# Reading an Antibody Interface on an Acyl Carrier Protein

The target is an acyl carrier protein from Ktedonobacteria, or possibly one domain of it. Proteins of this family are small and helical, and they carry growing acyl chains during fatty acid synthesis.

The site combines helix and loop surface. Greasy residues such as target I24, I27, W32, M35, L42 and F63 lie among three acids, E33, E34 and E38. Target S39, T65 and H66 add polar character.

The binder is an antibody Fv, a heavy and a light variable domain, numbered here sequentially along each chain. Everything below, structures and rankings alike, is computed from a model's view of the interface, and nothing has been measured.

Target sequence: MAERCSVQLVIDILHAKVGVPLSIPNIDTASWEEMAVESLGLTEVCTSLEYRLNIPIPSEEAFSTHNIQGFVAFVNSIQA

Starting design: VH: EVKLVESGGGLVKPGGSLKLSCTASGIIISRYAISWVRQIPEKRLEWVASISWWGDIKYPDSVKGRFTISRDNVRNILYLQMSSLRSEDTALYYCARGLASDYWGQGTLVTVSS VL: DIVMTQAAFSNPVTLGTSASISCRSTKSVLNRFGFNMLYWYLQKPGQSPQLLIYQASKRFSGVPDRFSSSGSGTDFTLRISRVEAEDVGVYYCAQRYDGQLTFGGGTKLEIK

Backbone model:
């Protein structure tokens, strides 16, 4: 049974890698800019998820997402 | 090695147009927020446009409607289309990488003069 | 708009001593994530600006540890311990709260 990506999993990675607080209301729709996530930060999320979920994550599509909600939906679409 | 090289500056009359380019190497510009920032020599820095990697575009009111930022991800070039130029647009125009503007080109000079 | 205010000149300093440069914003730059969206740049004579400090307190890669910054909300201070001749230039603070980037007028560091 393949593990799925979740908003909480991405938050945990962002907290560890970027320092994003764990409990922020509506964090899943906050922009990458508001969370101070740069290119390296999103790359590290992708790398962590590729390892944890054992899937390839295409960078081009990951970098077209606007927020955590869209990113999670994209990653889960890979596993469909 | 990262390089950002601005070009396309020059002398133009008020009301005219110019298109600036920022040619990038050593990075993929579609992975970064990129900004245009201008400076009147020995005076203030003023942001004039930005584009996020996810495509959000922002301008200050001073240039909104006159300046357009765009990028060509295949050629790795950022553009600033400037129209309805005014004398107060005279400045050295930089492109700068990232939300923190952590790398700057050397700038291209735009002179708007009668 | 958020206006960033700096004095145009620092108090002149002797090489090897400390300098402080102040920056004040008209509105808090602390976002709901607890990040102060405040940045410090140095522009050396004839050069482009270079980033020193991001998010008010984080030193950019390659910046010597004698540069530090403190403050939150509206009041920020850049400190330079053991000032060197290469530190001469104009120091700018800037904010990027809510995606609008504005710069202070710059503070020129002077050596006695």
């Amino acid at each position: 049974m393949a593990e799925r990506c979740s908003v909480q999993l991405v938050i945990d990675i962002l907290h560890a890698k970027v320092g994003v607080p764990l409990s922020i209301p509506n964090i899943d729709t906050a922009s990458w800019e508001e969370m101070a996530v740069e290119s390296l930060g999103l790359t590290e999320v992708c790398t962590s998820l590729e390892y944890r979920l054992n899937i390839p994550i295409p960078s081009e599509e990951a970098f077209s997402t606007h927020n955590i909600q869209g990113f999670v939906a994209f990653v889960n679409s890979i596993q469909a | 090695e990262v390089k950002l090289v601005e070009s396309g500056g020059g002398l133009v009359k008020p009301g005219g147009s110019l298109k600036l380019s920022c040619t990038a190497s050593g990075i993929i510009i579609s992975r970064y927020a990129i900004s245009w920032v201008r400076q009147i020599p020995e005076k203030r820095l003023e942001w004039v446009a930005s584009i996020s990697w996810w495509g959000d575009i922002k301008y200050p009111d001073s240039v909104k409607g006159r300046f357009t930022i765009s990028r060509d991800n295949v050629r790795n070039i950022l553009y600033l289309q400037m129209s309805s130029l005014r004398s107060e647009d005279t400045a050295l125009y930089y492109c700068a990488r990232g939300l923190a503007s952590d790398y700057w080109g050397q700038g291209t000079l735009v002179t708007v003069s009668s | 708009d958020i206006v960033m205010t700096q004095a145009a000149f620092s108090n002149p300093v002797t090489l090897g001593t400390s300098a402080s440069i102040s920056c004040r914003s008209t509105k808090s730059v602390l976002n709901r994530f607890g990040f102060n969206m405040l940045y410090w740049y140095l522009q050396k004579p004839g050069q482009s600006p270079q980033l020193l400090i991001y998010q008010a307190s984080k030193r950019f890669s390659g910046v010597p540890d004698r540069f530090s910054s403190s403050g939150s909300g509206t009041d920020f201070t850049l400190r330079i311990s053991r000032v060197e001749a290469e530190d001469v230039g104009v120091y700018y603070c800037a904010q990027r709260y809510d995606g609008q980037l504005t710069f202070g007028g710059g503070t020129k560091l002077e050596i006695k």

Each variant is compared with the working design, which changes only when a variant ranks better.

## The light chain beside E34

What happens when light R32, in the first light-chain loop (CDR-L1), is changed by the mutation R32S?

Prediction: the variant ranks worse, so the starting design remains the working design. Light R32 forms a salt bridge with target E34, and its side chain hydrogen-bonds to the backbone of P25. Light S32 makes no steady contact. The likely reason is the loss of a positive charge beside an acidic patch. Elsewhere, heavy K58 also loses its salt bridge with E33, while light F35 gains packing on P21 and I24.

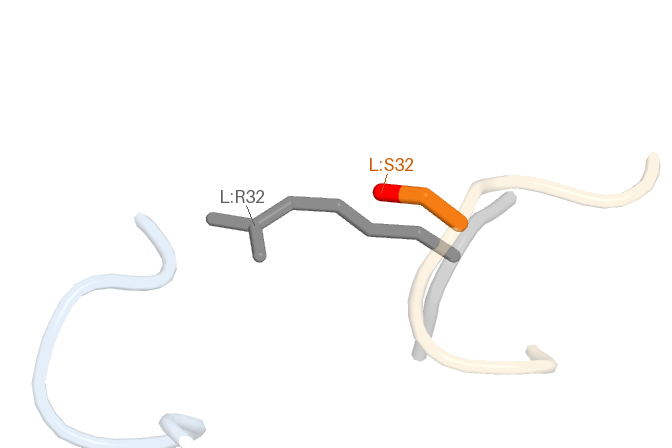
Close-up of light R32S, with the old side chain gray, the new one orange and the old binder laid onto the new pose; target residues would be blue, but none is close enough to be drawn. Dashes in these pictures mark polar contacts in a single prediction; some don't hold up in repeat predictions, and the text doesn't count them.

## The heavy chain around E38 and S39

How does the double variant heavy Y32W/A100S fare, with one mutation in CDR-H1 and the other in CDR-H3?

Prediction: it is superior by the score and becomes the working design. Heavy W32 packs on target S39, just as Y32 did. Heavy A100 made a backbone hydrogen bond to E38, whereas S100 is only loosely in touch with that residue. These contacts do not explain the gain. Tryptophan's larger aromatic surface may help, but the two mutations arrived together and neither can be credited alone.

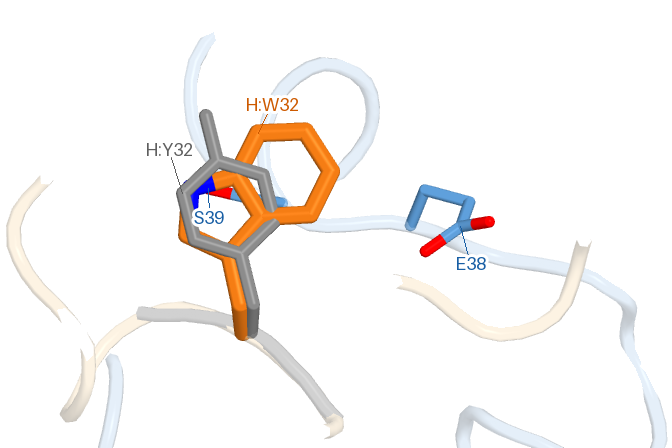
Close-up of heavy Y32W, with target residues E38 and S39 drawn.

What does the working design do with heavy W53Y/L99V, which trims one side chain in CDR-H2 and another in CDR-H3?

Prediction: this variant ranks far worse, and the working design stands. Heavy W53 spreads over target W32, E38, S39, L42 and F63. Heavy L99 packs on E33 and E38 and holds E38 through a backbone hydrogen bond. With Y53 and V99, the model no longer places the binder with confidence, so there are no new contacts to read. Both replacements are smaller, which suggests that lost bulk matters, though the pair cannot be separated.

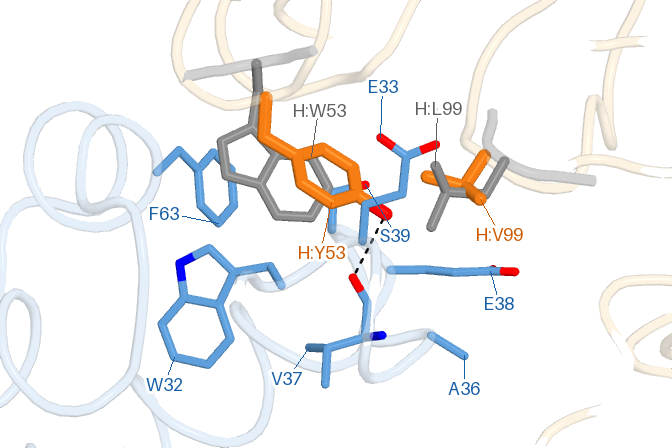
Close-up of heavy W53Y and L99V, with target residues W32, E33, A36, V37, E38, S39 and F63 drawn.

Does heavy R31K, a swap of one basic residue for another in CDR-H1, change the ranking?

Prediction: hardly at all; the variant scores about level, and the working design is kept. Heavy R31 makes a backbone hydrogen bond to target S39 and packs on F63. Heavy K31 does both and adds a hydrogen bond to S59. Keeping a long, positively charged side chain probably accounts for the similar result, and the extra bond brings no visible gain.

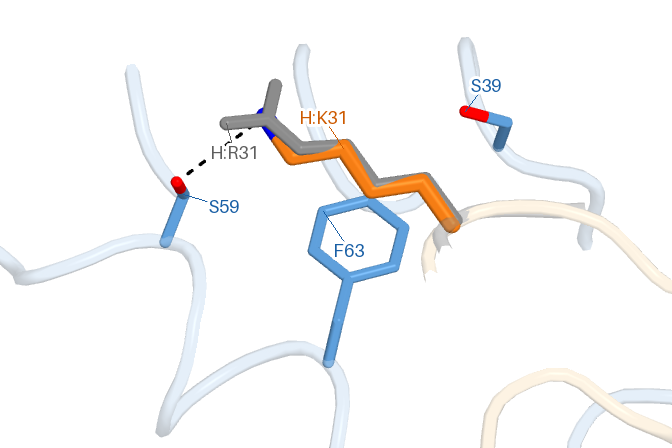
Close-up of heavy R31K, with target residues S39, S59 and F63 drawn.

And heavy S100D, which puts an acid into CDR-H3?

Prediction: it is far inferior by the score, so the mutation is not carried forward. Heavy S100 sits lightly against target E38. Heavy D100 brings a second negative charge close to that glutamate, and heavy W32 loses its packing on S39. Repulsion between like charges is the natural inference.

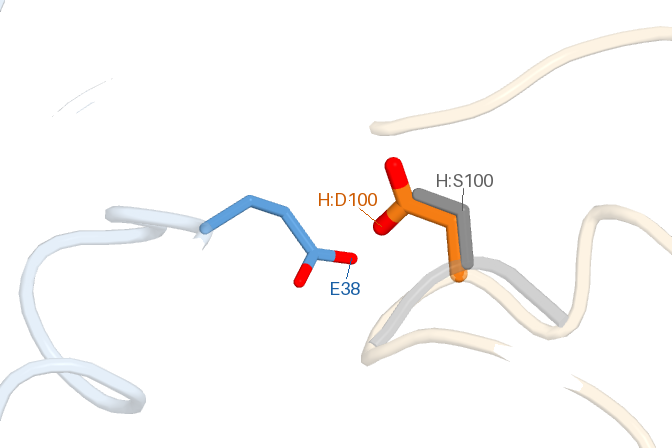
Close-up of heavy S100D, with target residue E38 drawn.

## The light chain's N31 and F33

What follows from light N31K in CDR-L1, where a neutral side chain becomes a long basic one?

Prediction: the variant ranks far worse, leaving the working design in place. The side chain of light N31 hydrogen-bonds to the backbone of target E34. With K31 the model finds no pose it trusts, so the fate of that bond is unknown. Charge alone would not predict this, since lysine should suit a nearby glutamate. Its greater length may fit poorly here.

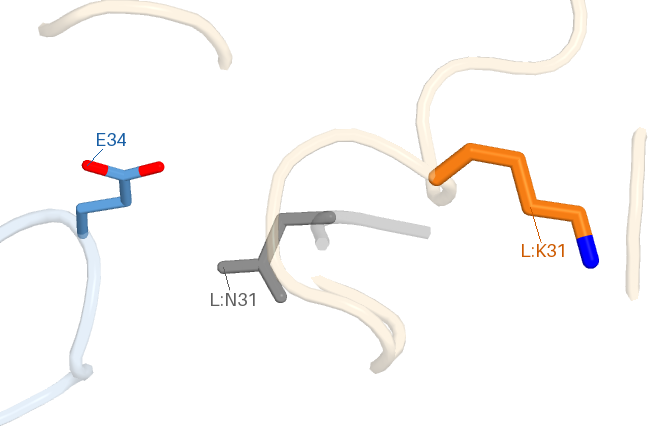
Close-up of light N31K, with the variant laid onto the earlier design's pose and target residue E34 drawn.

Would the short polar side chain of light N31S do instead?

Prediction: no, it comes out inferior by the score, and N31 stays. The hydrogen bond from N31 to the backbone of target E34 disappears, leaving light S31 with only a glancing contact there. Serine is polar but shorter than asparagine, so it may simply not reach.

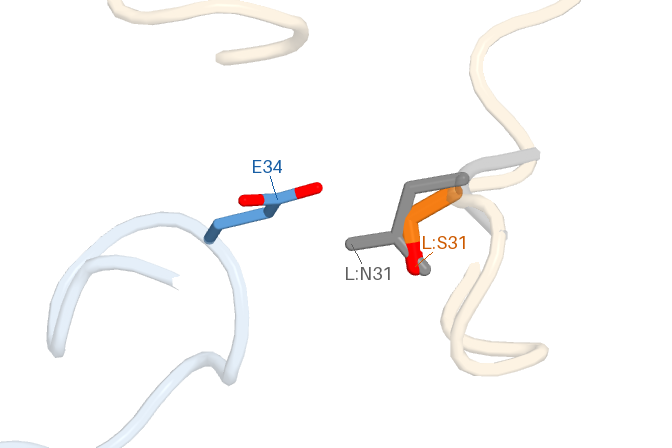
Close-up of light N31S, with target residue E34 drawn.

What does light F33W do, enlarging an aromatic side chain in the same loop?

Prediction: it ranks worse, and the working design is unchanged. Light F33 packs on target V20, P21, I24, I27, A30, E34 and M35. Light W33 keeps I24, I27, A30 and E34, adds N26 and gains a hydrogen bond to E34, but gives up V20, P21 and M35. Its neighbor R32 loses both the salt bridge with E34 and the bond to the backbone of P25. The bulkier ring may disturb the contacts around it.

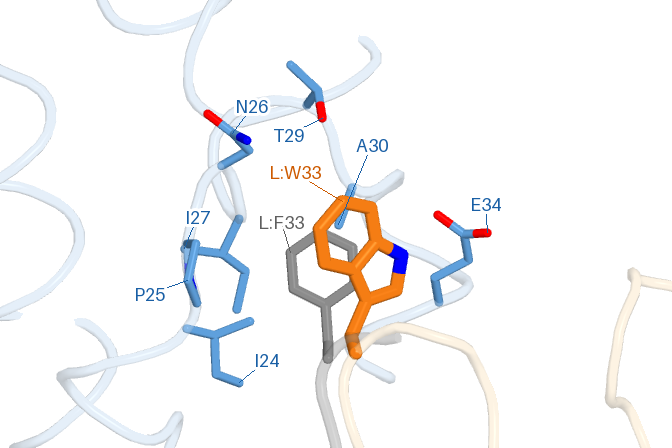
Close-up of light F33W, with the old binder laid onto the new pose and target residues I24, P25, N26, I27, T29, A30 and E34 drawn.

## CDR-H3 against the acids

How does the working design respond to heavy L99F, an aromatic replacement in CDR-H3?

Prediction: the variant ranks better and becomes the working design. Heavy F99 preserves what L99 had: packing on target E33 and E38, and the backbone hydrogen bond to E38. Around it, heavy W32 gains packing on L40, and heavy S100 gains a hydrogen bond to E38. A larger, aromatic side chain probably covers this surface more fully.

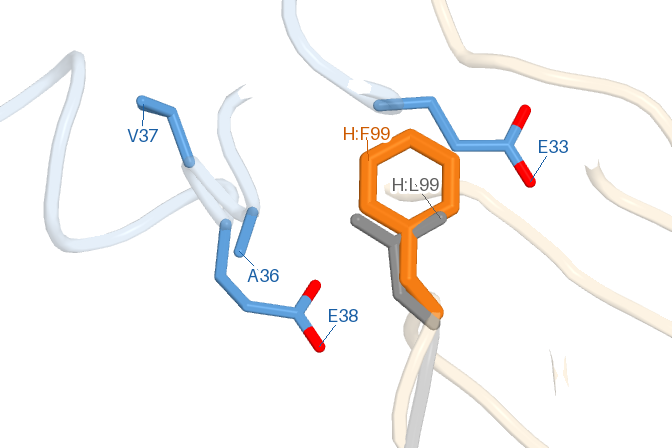
Close-up of heavy L99F, with target residues E33, A36, V37 and E38 drawn.

## The light chain's basic and greasy positions

With F99 in place, what does light R32K do in CDR-L1?

Prediction: it is superior by the score and is carried forward as the new working design. Light R32 has its salt bridge with target E34 and its side-chain bond to the backbone of P25, yet K32 makes no steady contact. Nearby, light F35 packs on E34, Y54 packs on A36, and the Q55 side chain hydrogen-bonds to the backbone of E34. Three heavy-chain contacts are lost: W32 with L40, W53 with S39, and S100's hydrogen bond to E38. The contacts do not settle why the ranking improves, though lysine does keep the positive charge that serine lacked.

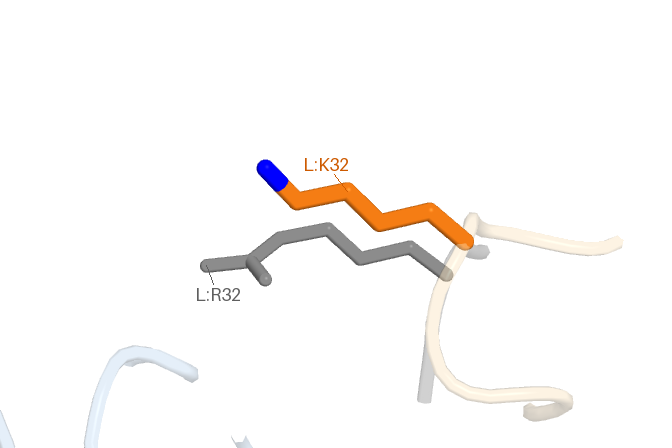
Close-up of light R32K, with the old binder laid onto the new pose and no target residue close enough to be drawn.

What of heavy R31L/light F33I, which places an aliphatic side chain in each chain's first loop?

Prediction: the pair ranks far worse, and the working design holds. Heavy L31 retains the backbone hydrogen bond to target S39 and the packing on F63. Light I33 keeps I24, A30 and E34 but drops N26 and I27. Heavy W32 leaves S39, and the W53 side chain loses its bond to the backbone of T65, even as heavy K58 forms a salt bridge with E33. Losing the arginine's charge may contribute, but this variant cannot divide the blame.

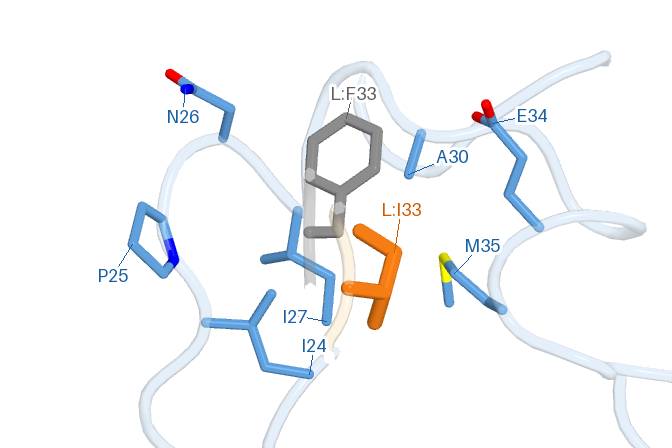
Close-up of light F33I, with target residues I24, P25, N26, I27, A30, E34 and M35 drawn.

## Heavy-chain loops over W32 and E38

Can tyrosine replace tryptophan in CDR-H2, as in heavy W54Y?

Prediction: the variant is inferior by the score, so W54 remains. Both side chains pack on the same target residues, W32, S64, T65 and H66. The difference may lie in how much surface they cover, tyrosine being the smaller. Next door, the W53 side chain shifts its hydrogen bond from the backbone of T65 to that of F63.

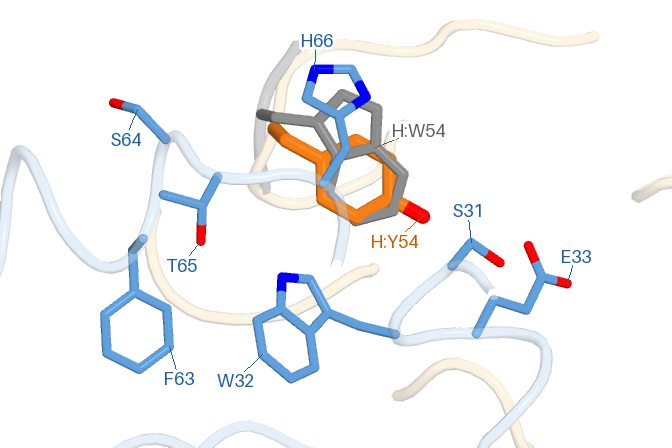
Close-up of heavy W54Y, with target residues S31, W32, E33, F63, S64, T65 and H66 drawn.

What if heavy S100G removes the side chain at that CDR-H3 position altogether?

Prediction: the ranking is about the same, and the working design stays. Heavy S100 and G100 both make a backbone hydrogen bond to target E38. Since that bond needs no side chain, the serine's hydroxyl appears dispensable.

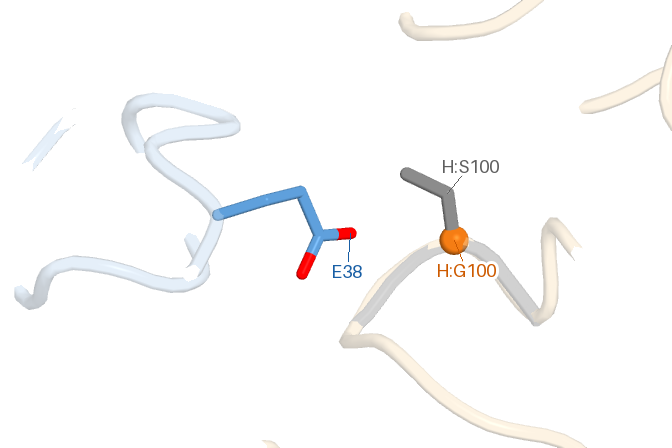
Close-up of heavy S100G, with target residue E38 drawn.

## The edges of both chains

How does light F33T, a small polar replacement in CDR-L1, compare?

Prediction: it ranks roughly level and does not displace the working design. Light F33 packs on target I24, N26, I27, A30 and E34. Light T33 keeps only I24 and E34, but its side chain gains a hydrogen bond to the backbone of E34. That polar contact may offset the lost greasy packing.

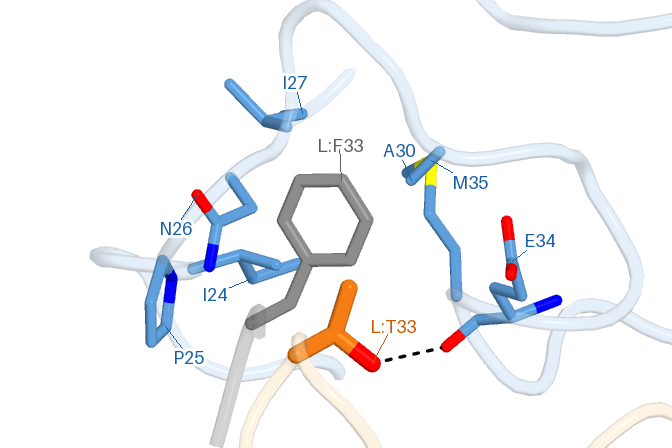
Close-up of light F33T, with target residues I24, P25, N26, I27, A30, E34 and M35 drawn.

Finally, what does heavy S30D/light R96L do, altering CDR-H1 and CDR-L3?

Prediction: little changes by the score, and the working design is retained. Heavy S30 brushes target F63, while D30 has no steady contact. Light R96 forms a salt bridge with E33; L96 packs on that residue instead. Packing may compensate for the lost charge pair, but a combined result cannot show whether each mutation is neutral.

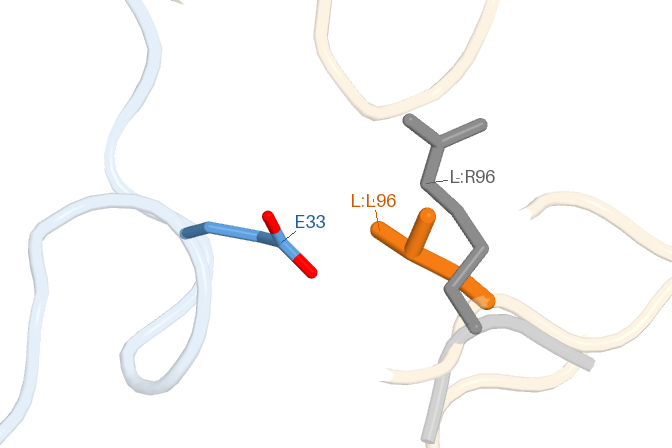
Close-up of light R96L, with target residue E33 drawn.

## The final interface

The final design carries heavy Y32W, L99F and A100S with light R32K, and it ranks far better than the start.

Final design: VH: EVKLVESGGGLVKPGGSLKLSCTASGIIISRWAISWVRQIPEKRLEWVASISWWGDIKYPDSVKGRFTISRDNVRNILYLQMSSLRSEDTALYYCARGFSSDYWGQGTLVTVSS VL: DIVMTQAAFSNPVTLGTSASISCRSTKSVLNKFGFNMLYWYLQKPGQSPQLLIYQASKRFSGVPDRFSSSGSGTDFTLRISRVEAEDVGVYYCAQRYDGQLTFGGGTKLEIK

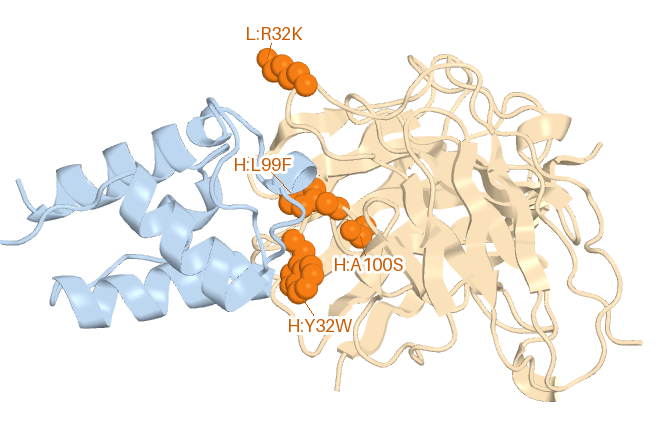
The whole final complex, with the target pale blue, the binder pale orange and the side chains that differ from the start shown as orange spheres.

## What this target wants from a binder

The predictions favor broad aromatic side chains on the heavy chain. Tryptophan at 54 outranks tyrosine over target W32 and H66, and phenylalanine at 99 outranks leucine against E33 and E38. Tryptophan at 53 also looks valuable, but its only test was joined to L99V. Tryptophan at 32 arrived with A100S, so its own share is unknown.

Near E38, heavy position 100 should stay small and uncharged: serine and glycine rank alike, while aspartate ranks far worse. At heavy 31, arginine and lysine are interchangeable; leucine appeared only in a poor pair, so avoiding it is a cautious choice.

On the light chain, asparagine at 31 is favored over both serine and lysine, in keeping with its side-chain bond to the backbone of E34. Position 32 seems to want a basic residue, with lysine preferred in the later design and serine disfavored in the starting one. Position 33 accepts phenylalanine or threonine, but tryptophan ranked worse in an earlier design, and isoleucine was never tested alone. Position 96 may tolerate leucine in place of arginine, with the same caution about a paired test.

The broad lesson is to cover the greasy surface with large aromatics, keep added negative charge away from E38, and judge each polar side chain by its reach as well as its charge.